A helical minibinder for archaeal ribosomal protein eS24

The binder covers a patch of eS24, an archaeal protein of the small ribosomal subunit, where an exposed hydrophobic loop lies near an acidic helix and strands bearing both kinds of charge. The first two helices of the 82-residue binder face this surface. All structures and binding effects described here are predictions, and none is an experimental finding.

Target sequence: MNVDIISEEENPMLHRTDIRFETVHDEATPSRLSVRDSLAAKLDKASEEVVVHELNTKFGMRKTIGYAKVYDSAGDALDVEQDHMLERNKIGDDDA

Starting binder: SIERVIVRIYRAKKKVRRLGADDSELRSIFKEMQSLYDQWKYVERNPDEVSPDERRRLRNSAKSTYKRGKRLLKRYKKLLSQ

Predicted complex (target, then binder):
Amino acid sequence: MNVDIISEEENPMLHRTDIRFETVHDEATPSRLSVRDSLAAKLDKASEEVVVHELNTKFGMRKTIGYAKVYDSAGDALDVEQDHMLERNKIGDDDA
Amino acid sequence: SIERVIVRIYRAKKKVRRLGADDSELRSIFKEMQSLYDQWKYVERNPDEVSPDERRRLRNSAKSTYKRGKRLLKRYKKLLSQ
């Protein structure tokens, strides 16, 4: 999966950067977690620092436009993000 | 703006917790305001995905929550001044 950053907007007071991105996929629309992991890898961030908010697949195309919030640390994500958004991105669950 | 109130509530939440007082109301409204702000930004990015009625309801909810946030900050003003 190829992820291209469209724009970044820093929000230092909330310890994050808001990112608009696109991805091109050969199969069905990718899962939220698959996109989150790919975006985290591209940004050299931990998965728990990246919170995917929006995924919109273009009509008739294998391209998805997304919006994510990338935090300075996992602790910042836990402190700032909504609980249901953390659940959707599996942040804060004790997976270990 | 709603963004500035969100930041003020975040800072107040952190200070109230640091002072050892109950920050649950500030935490709750902080999360609620962010949810409404995120929904509002979604509508701005995707105008065809949301009906005019839903857009109006969202705007009204954002206004109401903004006012609640400011009133809550006022209630904590004495504690925040310590």

Mutations are always in the binder. Each step modifies the incumbent, the best design so far, and is compared with it.

Step 1. With Y10->L + D38->S + R45->K, predicted affinity falls sharply. In the starting design, Y10 on helix 1 lies against target L14, H15 and V80 and hydrogen-bonds to D79. On helix 2, D38 and R45 form salt bridges with target K69 and E54. Leucine lacks the hydroxyl and serine the charge, but the variant cannot be placed reliably, and no one mutation can be blamed.

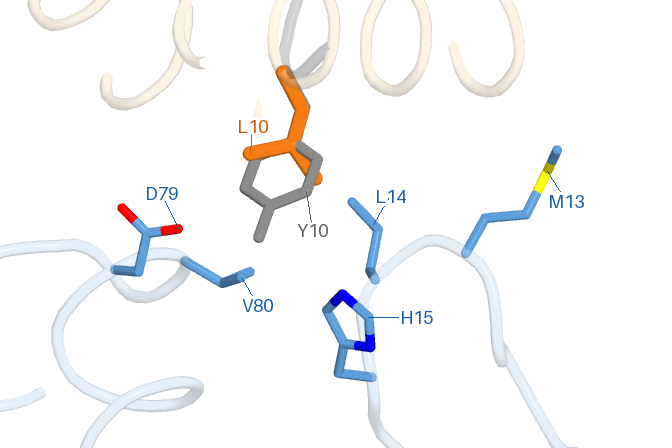
Y10->L, overlaid on the earlier pose near target L14, H15, D79 and V80, with the old side chain gray, the new one orange and target residues blue. Throughout, dashed lines are the polar contacts of just the one model drawn; the discussion ignores those that don't recur across predictions.

Step 2. D38->E alone is expected to give a weaker binder. Glutamate keeps the charge that pairs with target K69 and reaches one carbon farther. The binding mode becomes uncertain, so the contacts offer no explanation.

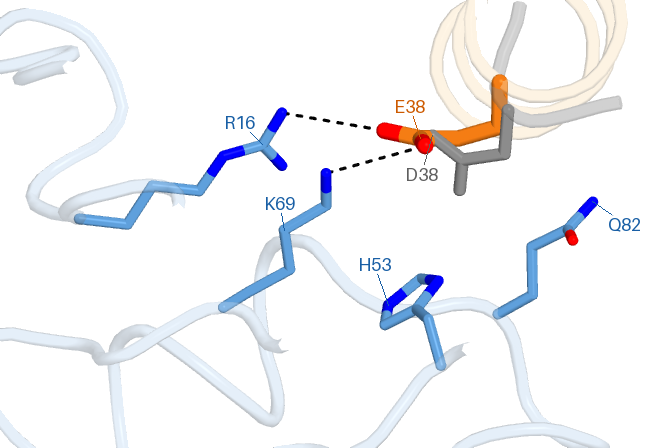
D38->E with target R16, H53, K69 and Q82.

Step 3. N46->R is strongly disfavored by the calculation. N46, in the loop after helix 2, only grazes target E54 and N56. Arginine might seem a natural partner for E54, but no dependable complex emerges, and the cause is unclear.

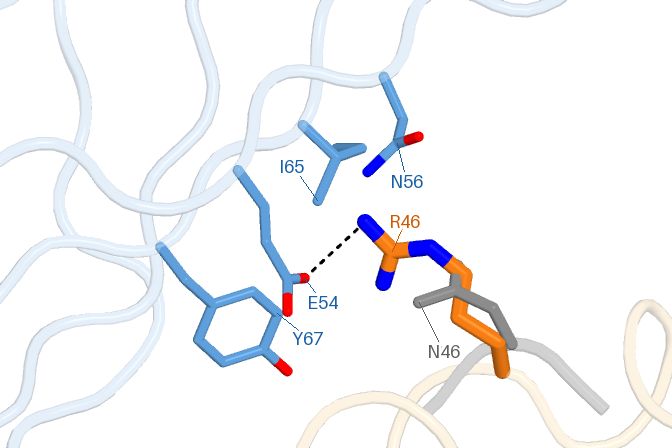
N46->R with target E54, N56, I65 and Y67.

Step 4. Q34->A comes out ahead in the prediction. On helix 2, Q34 hydrogen-bonds to target R16 and the backbone of V80, whereas alanine rests against L14 and V80. A small nonpolar side chain probably lets the helix settle onto this hydrophobic pair. The pose shifts: binder E3 and I6 reach target M13, and Y10 leaves L14 and V80 and moves its hydrogen bond from D79 to D76. This variant becomes the incumbent.

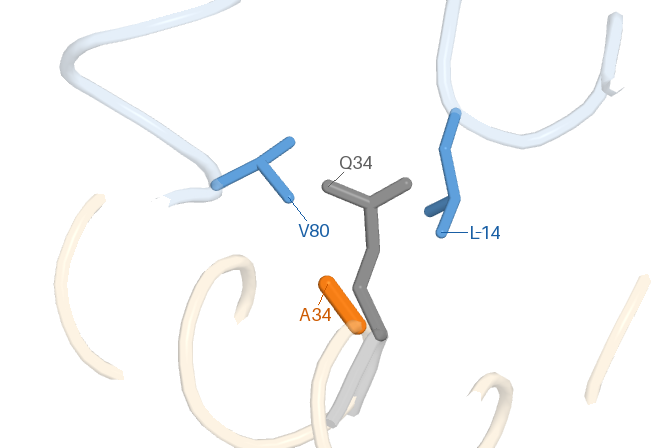
Q34->A with target L14 and V80, the old binder overlaid on the new pose.

Step 5. For E3->L + R27->L + R45->S, the predicted effect is negative. L3, early in helix 1, touches target L14 as well as M13, and position 27 on helix 2 still only brushes D79. Serine gives up the salt bridge that R45 now makes with target E9. The binder shifts again, pulling I6 off target M13 and Y10 off H15 and D76, which may outweigh the added hydrophobic contact.

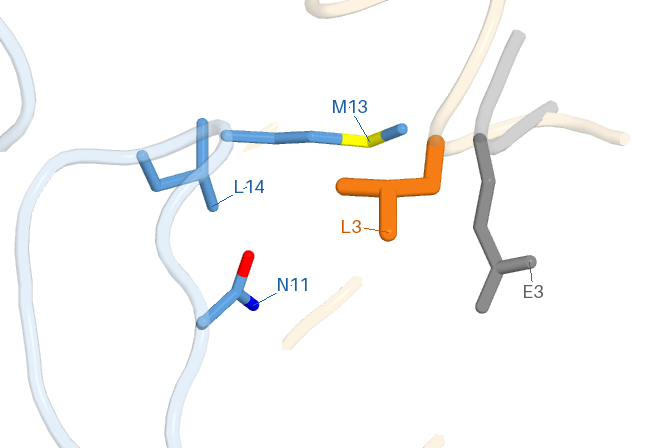
E3->L with target N11, M13 and L14, the old binder overlaid on the new pose.

Step 6. Y10->W + F30->M + R45->I is expected to be a much weaker binder. Tryptophan stays against target H15 but loses the hydrogen bond to D76. On helix 2, M30 keeps the contact with target D79 and drops V80. I45 meets target Y67, leaving E9 to binder K41. The losses at 10 and 30 are plausible causes, though neither is isolated.

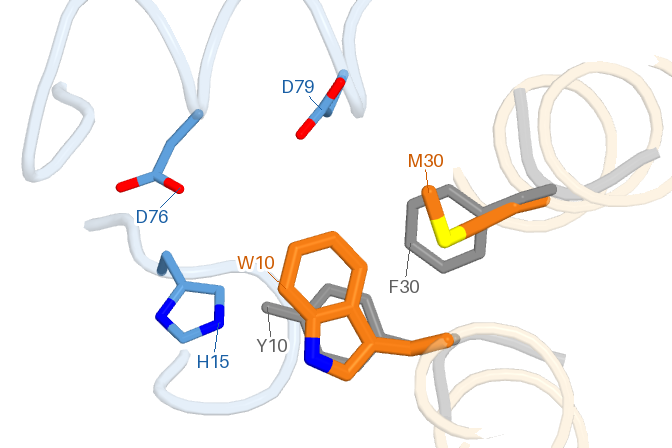
Y10->W and F30->M with target H15, D76 and D79, the old binder overlaid on the new pose.

Step 7. E3->L + R27->N + K31->N lands far behind in the prediction, without a trustworthy pose. E3 and R27 make modest contacts in the incumbent, but K31 on helix 2 does a great deal: it hydrogen-bonds to the backbone of target L78 and E81, lies along V80 and pairs with D83. Asparagine, short and neutral, is unlikely to do all that, making it the leading suspect.

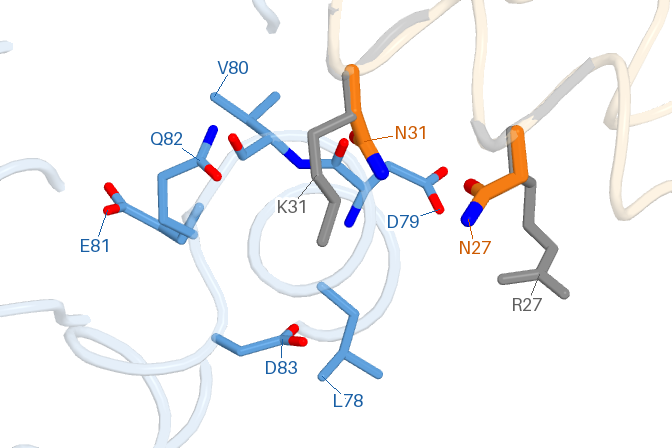
K31->N and R27->N, overlaid on the earlier pose near target L78 through D83.

Step 8. After E3->K, predicted affinity falls steeply. Lysine touches target M13 just as glutamate does, and binder F30 even gains contact with target L14, so the contacts do not account for the result. One possibility is that a positive charge suits the start of a helix poorly.

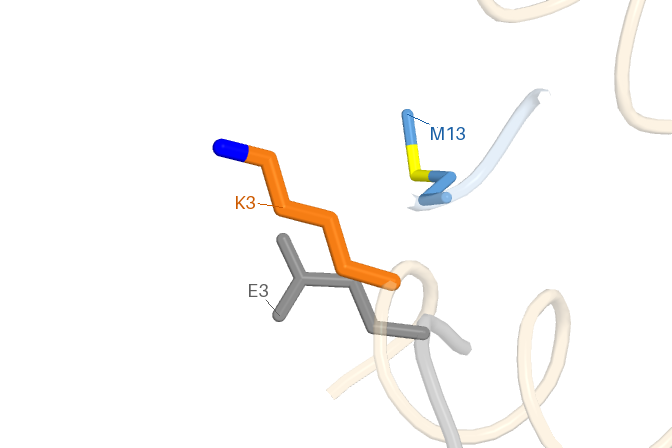
E3->K with target M13.

Step 9. R45->E leaves predicted affinity about the same, and the incumbent stays. The salt bridge to target E9 disappears, binder K41 takes it over, and binder V7 slips off target M13. Arginine at 45 appears dispensable, perhaps because a neighbor can stand in.

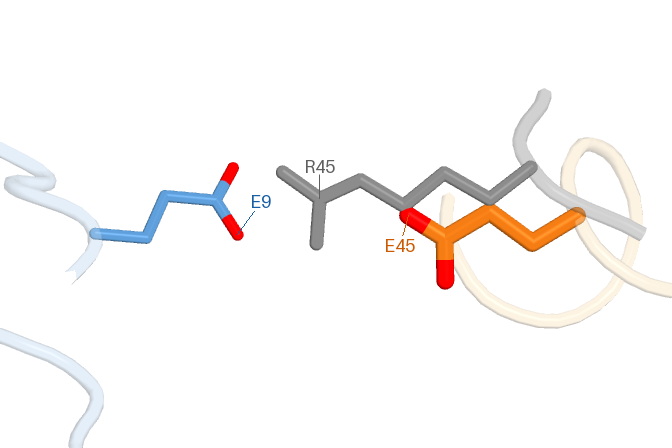
R45->E with target E9.

Step 10. The calculation heavily disfavors K31->R + D38->A + R45->K and finds no convincing placement. Alanine removes the salt bridges that D38 now makes with both target R16 and K69. Arginine keeps the charge at 31, but its broad tip may fit the backbone contacts less well. Either change could be responsible.

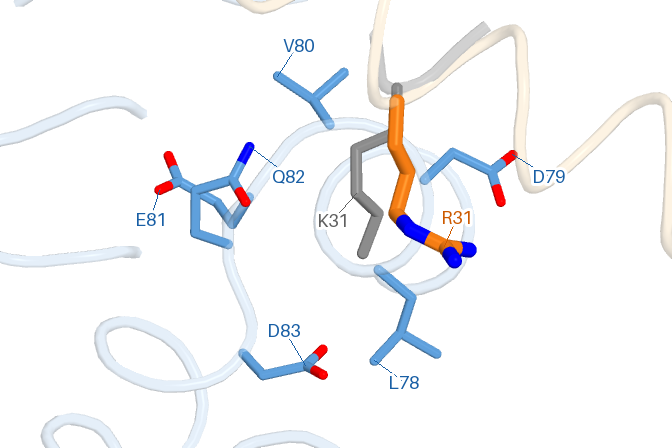
K31->R, overlaid on the earlier pose near target L78 through D83.

Step 11. I6->L + V16->L + R55->L comes out roughly level in the prediction and is not kept. Position 6 on helix 1 trades target M13 for L14, one hydrophobic neighbor for another. Binder positions 16 and 55, on helices 1 and 3, have no lasting contact with the target before or after.

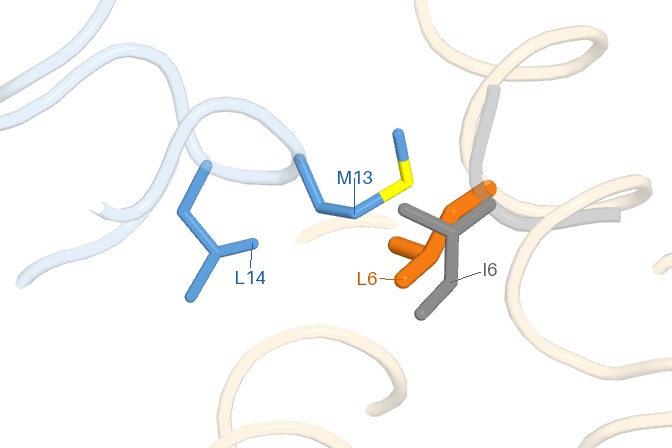
I6->L with target M13 and L14.

Step 12. The predicted effect of Y37->F is large and negative. Y37, on helix 2, sits against target M13 and L14, and removing just its hydroxyl leaves the pose unresolved. The hydroxyl seems to matter, although no hydrogen bond to the target is seen that would explain why.

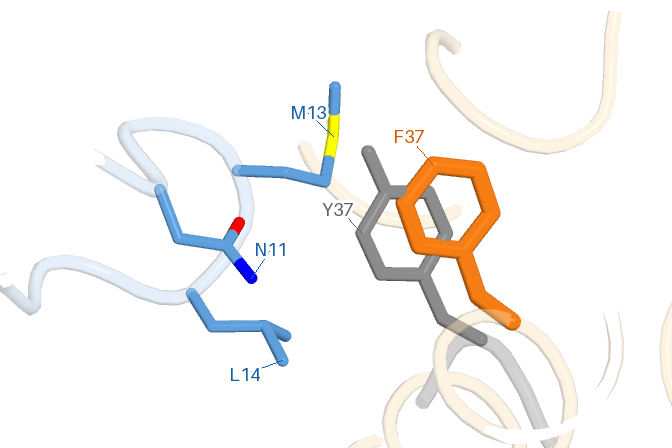
Y37->F, overlaid on the earlier pose near target N11, M13 and L14.

Step 13. Y10->E + K31->M + R45->H falls well behind in the prediction, with no reliable binding mode. Glutamate replaces the ring beside target H15 and would bring a negative charge near D76. Methionine has roughly lysine's length but lacks the amine that engages target D83 and the nearby backbone. Both are likelier causes than the change at the more tolerant position 45.

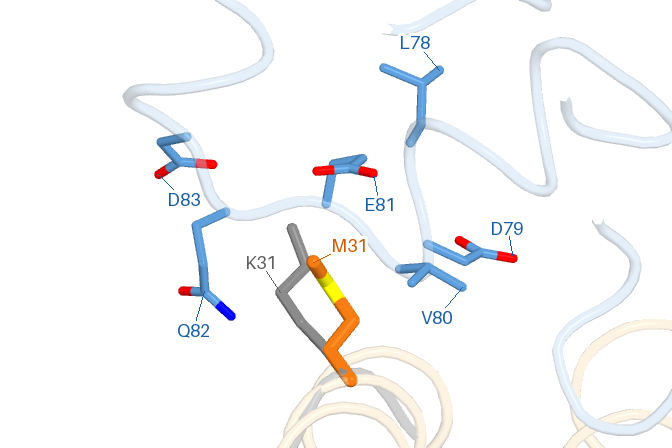
K31->M, overlaid on the earlier pose near target L78 through D83.

Step 14. With I6->L + D38->E + R45->E, predicted affinity rises, giving a new incumbent. L6 stays on target M13. E38 keeps the salt bridges to target R16 and K69 and also touches L14, which binder A34 now leaves. E45 sits near the like-charged target E9, hardly an obvious help. Since the other two mutations appeared in neutral steps, E38 is the likeliest contributor, but it is not isolated. It was disfavored in step 2, so its value may depend on the pose adopted after Q34->A.

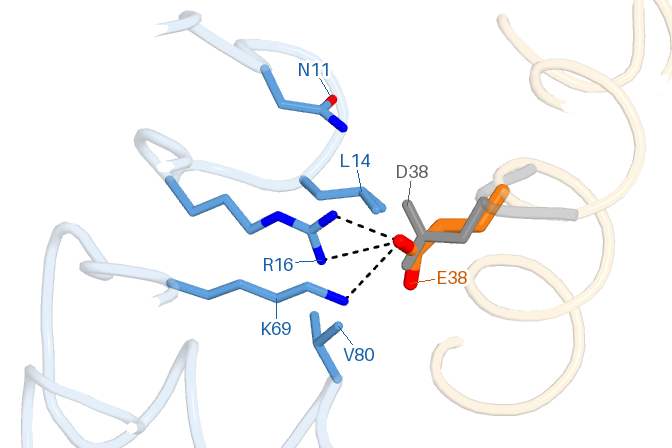
D38->E with target N11, L14, R16, K69 and V80.

Step 15. Y10->F + F30->R + E38->D is expected to bind far more weakly, and its position on the target is uncertain. Phenylalanine cannot hydrogen-bond to target D76, arginine removes the ring beside D79, and aspartate shortens the side chain that reaches L14. Their separate costs cannot be told apart.

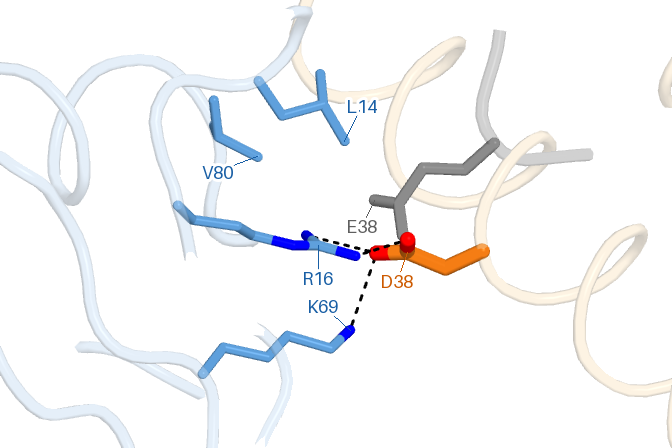
E38->D with target L14, R16, K69 and V80.

Step 16. V7->P + F30->Y + R55->L is favored by the calculation and becomes the incumbent. P7 keeps valine's contact with target M13, although binder E3 loses its own. Y30 touches target V80 as well as D79, while L55 stays clear of the interface. A better-seated ring at 30 may help, but the credit belongs to the set.

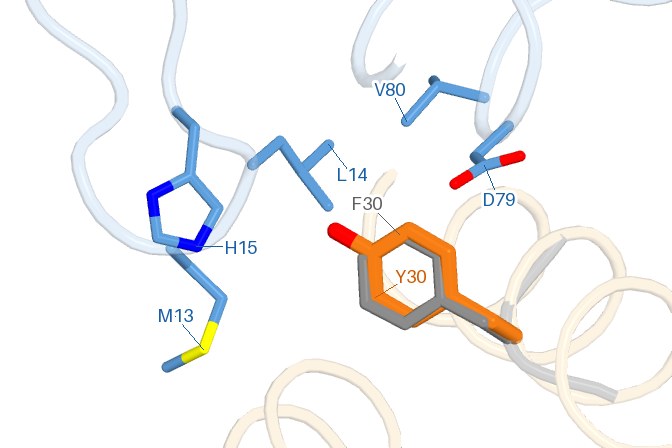
F30->Y with target M13, L14, H15, D79 and V80.

Step 17. K13->N lowers predicted affinity. Binder K13, on helix 1, lies along target D79 and forms a salt bridge with it, while asparagine scarcely reaches it. Binder R17 picks up a bridge to D79, but K31 loses its contact there. A long, positive side chain at 13 seems hard to replace, and the incumbent stays.

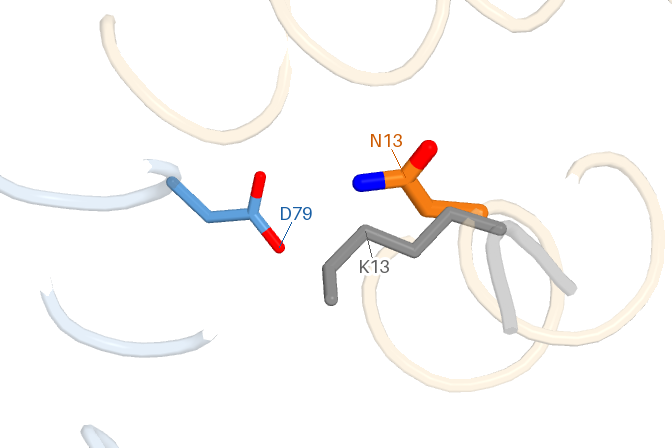
K13->N with target D79.

The best design is the one from step 16, carrying I6->L + V7->P + F30->Y + Q34->A + D38->E + R45->E + R55->L. Its interface is modelled with confidence, and it is expected to be a much stronger binder than the starting design.

Final binder: SIERVLPRIYRAKKKVRRLGADDSELRSIYKEMASLYEQWKYVEENPDEVSPDELRRLRNSAKSTYKRGKRLLKRYKKLLSQ

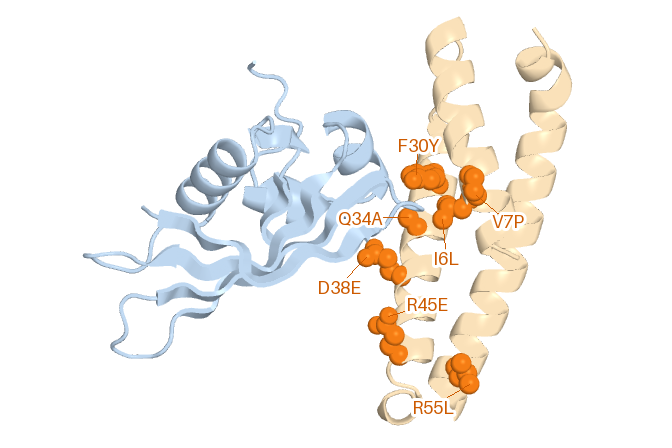
The whole final complex, with the target pale blue, the binder pale orange and side chains that differ from the start shown as orange spheres.

The predictions favor nonpolar contact with target M13, L14 and V80, supplied by binder L6, P7, Y37, an aromatic ring at 30 and a small alanine at 34. Around this core they favor complementary charge: lysine at 13 for target D79, lysine at 31 for D83 and the nearby backbone, and an acid at 38, glutamate in the final pose, for R16 and K69. Tyrosine at 10 lies against target H15 and hydrogen-bonds to D76. The evidence for Y10, K31 and positions 30 and 38 comes mostly from combined mutations, so it is less firm.

Position 45 appears tolerant, even of an acid. The predictions argue against lysine at 3, arginine at 46, a short neutral residue at 13 and removal of the hydroxyl at 37, and every variant that replaces Y10 or K31 comes out far behind.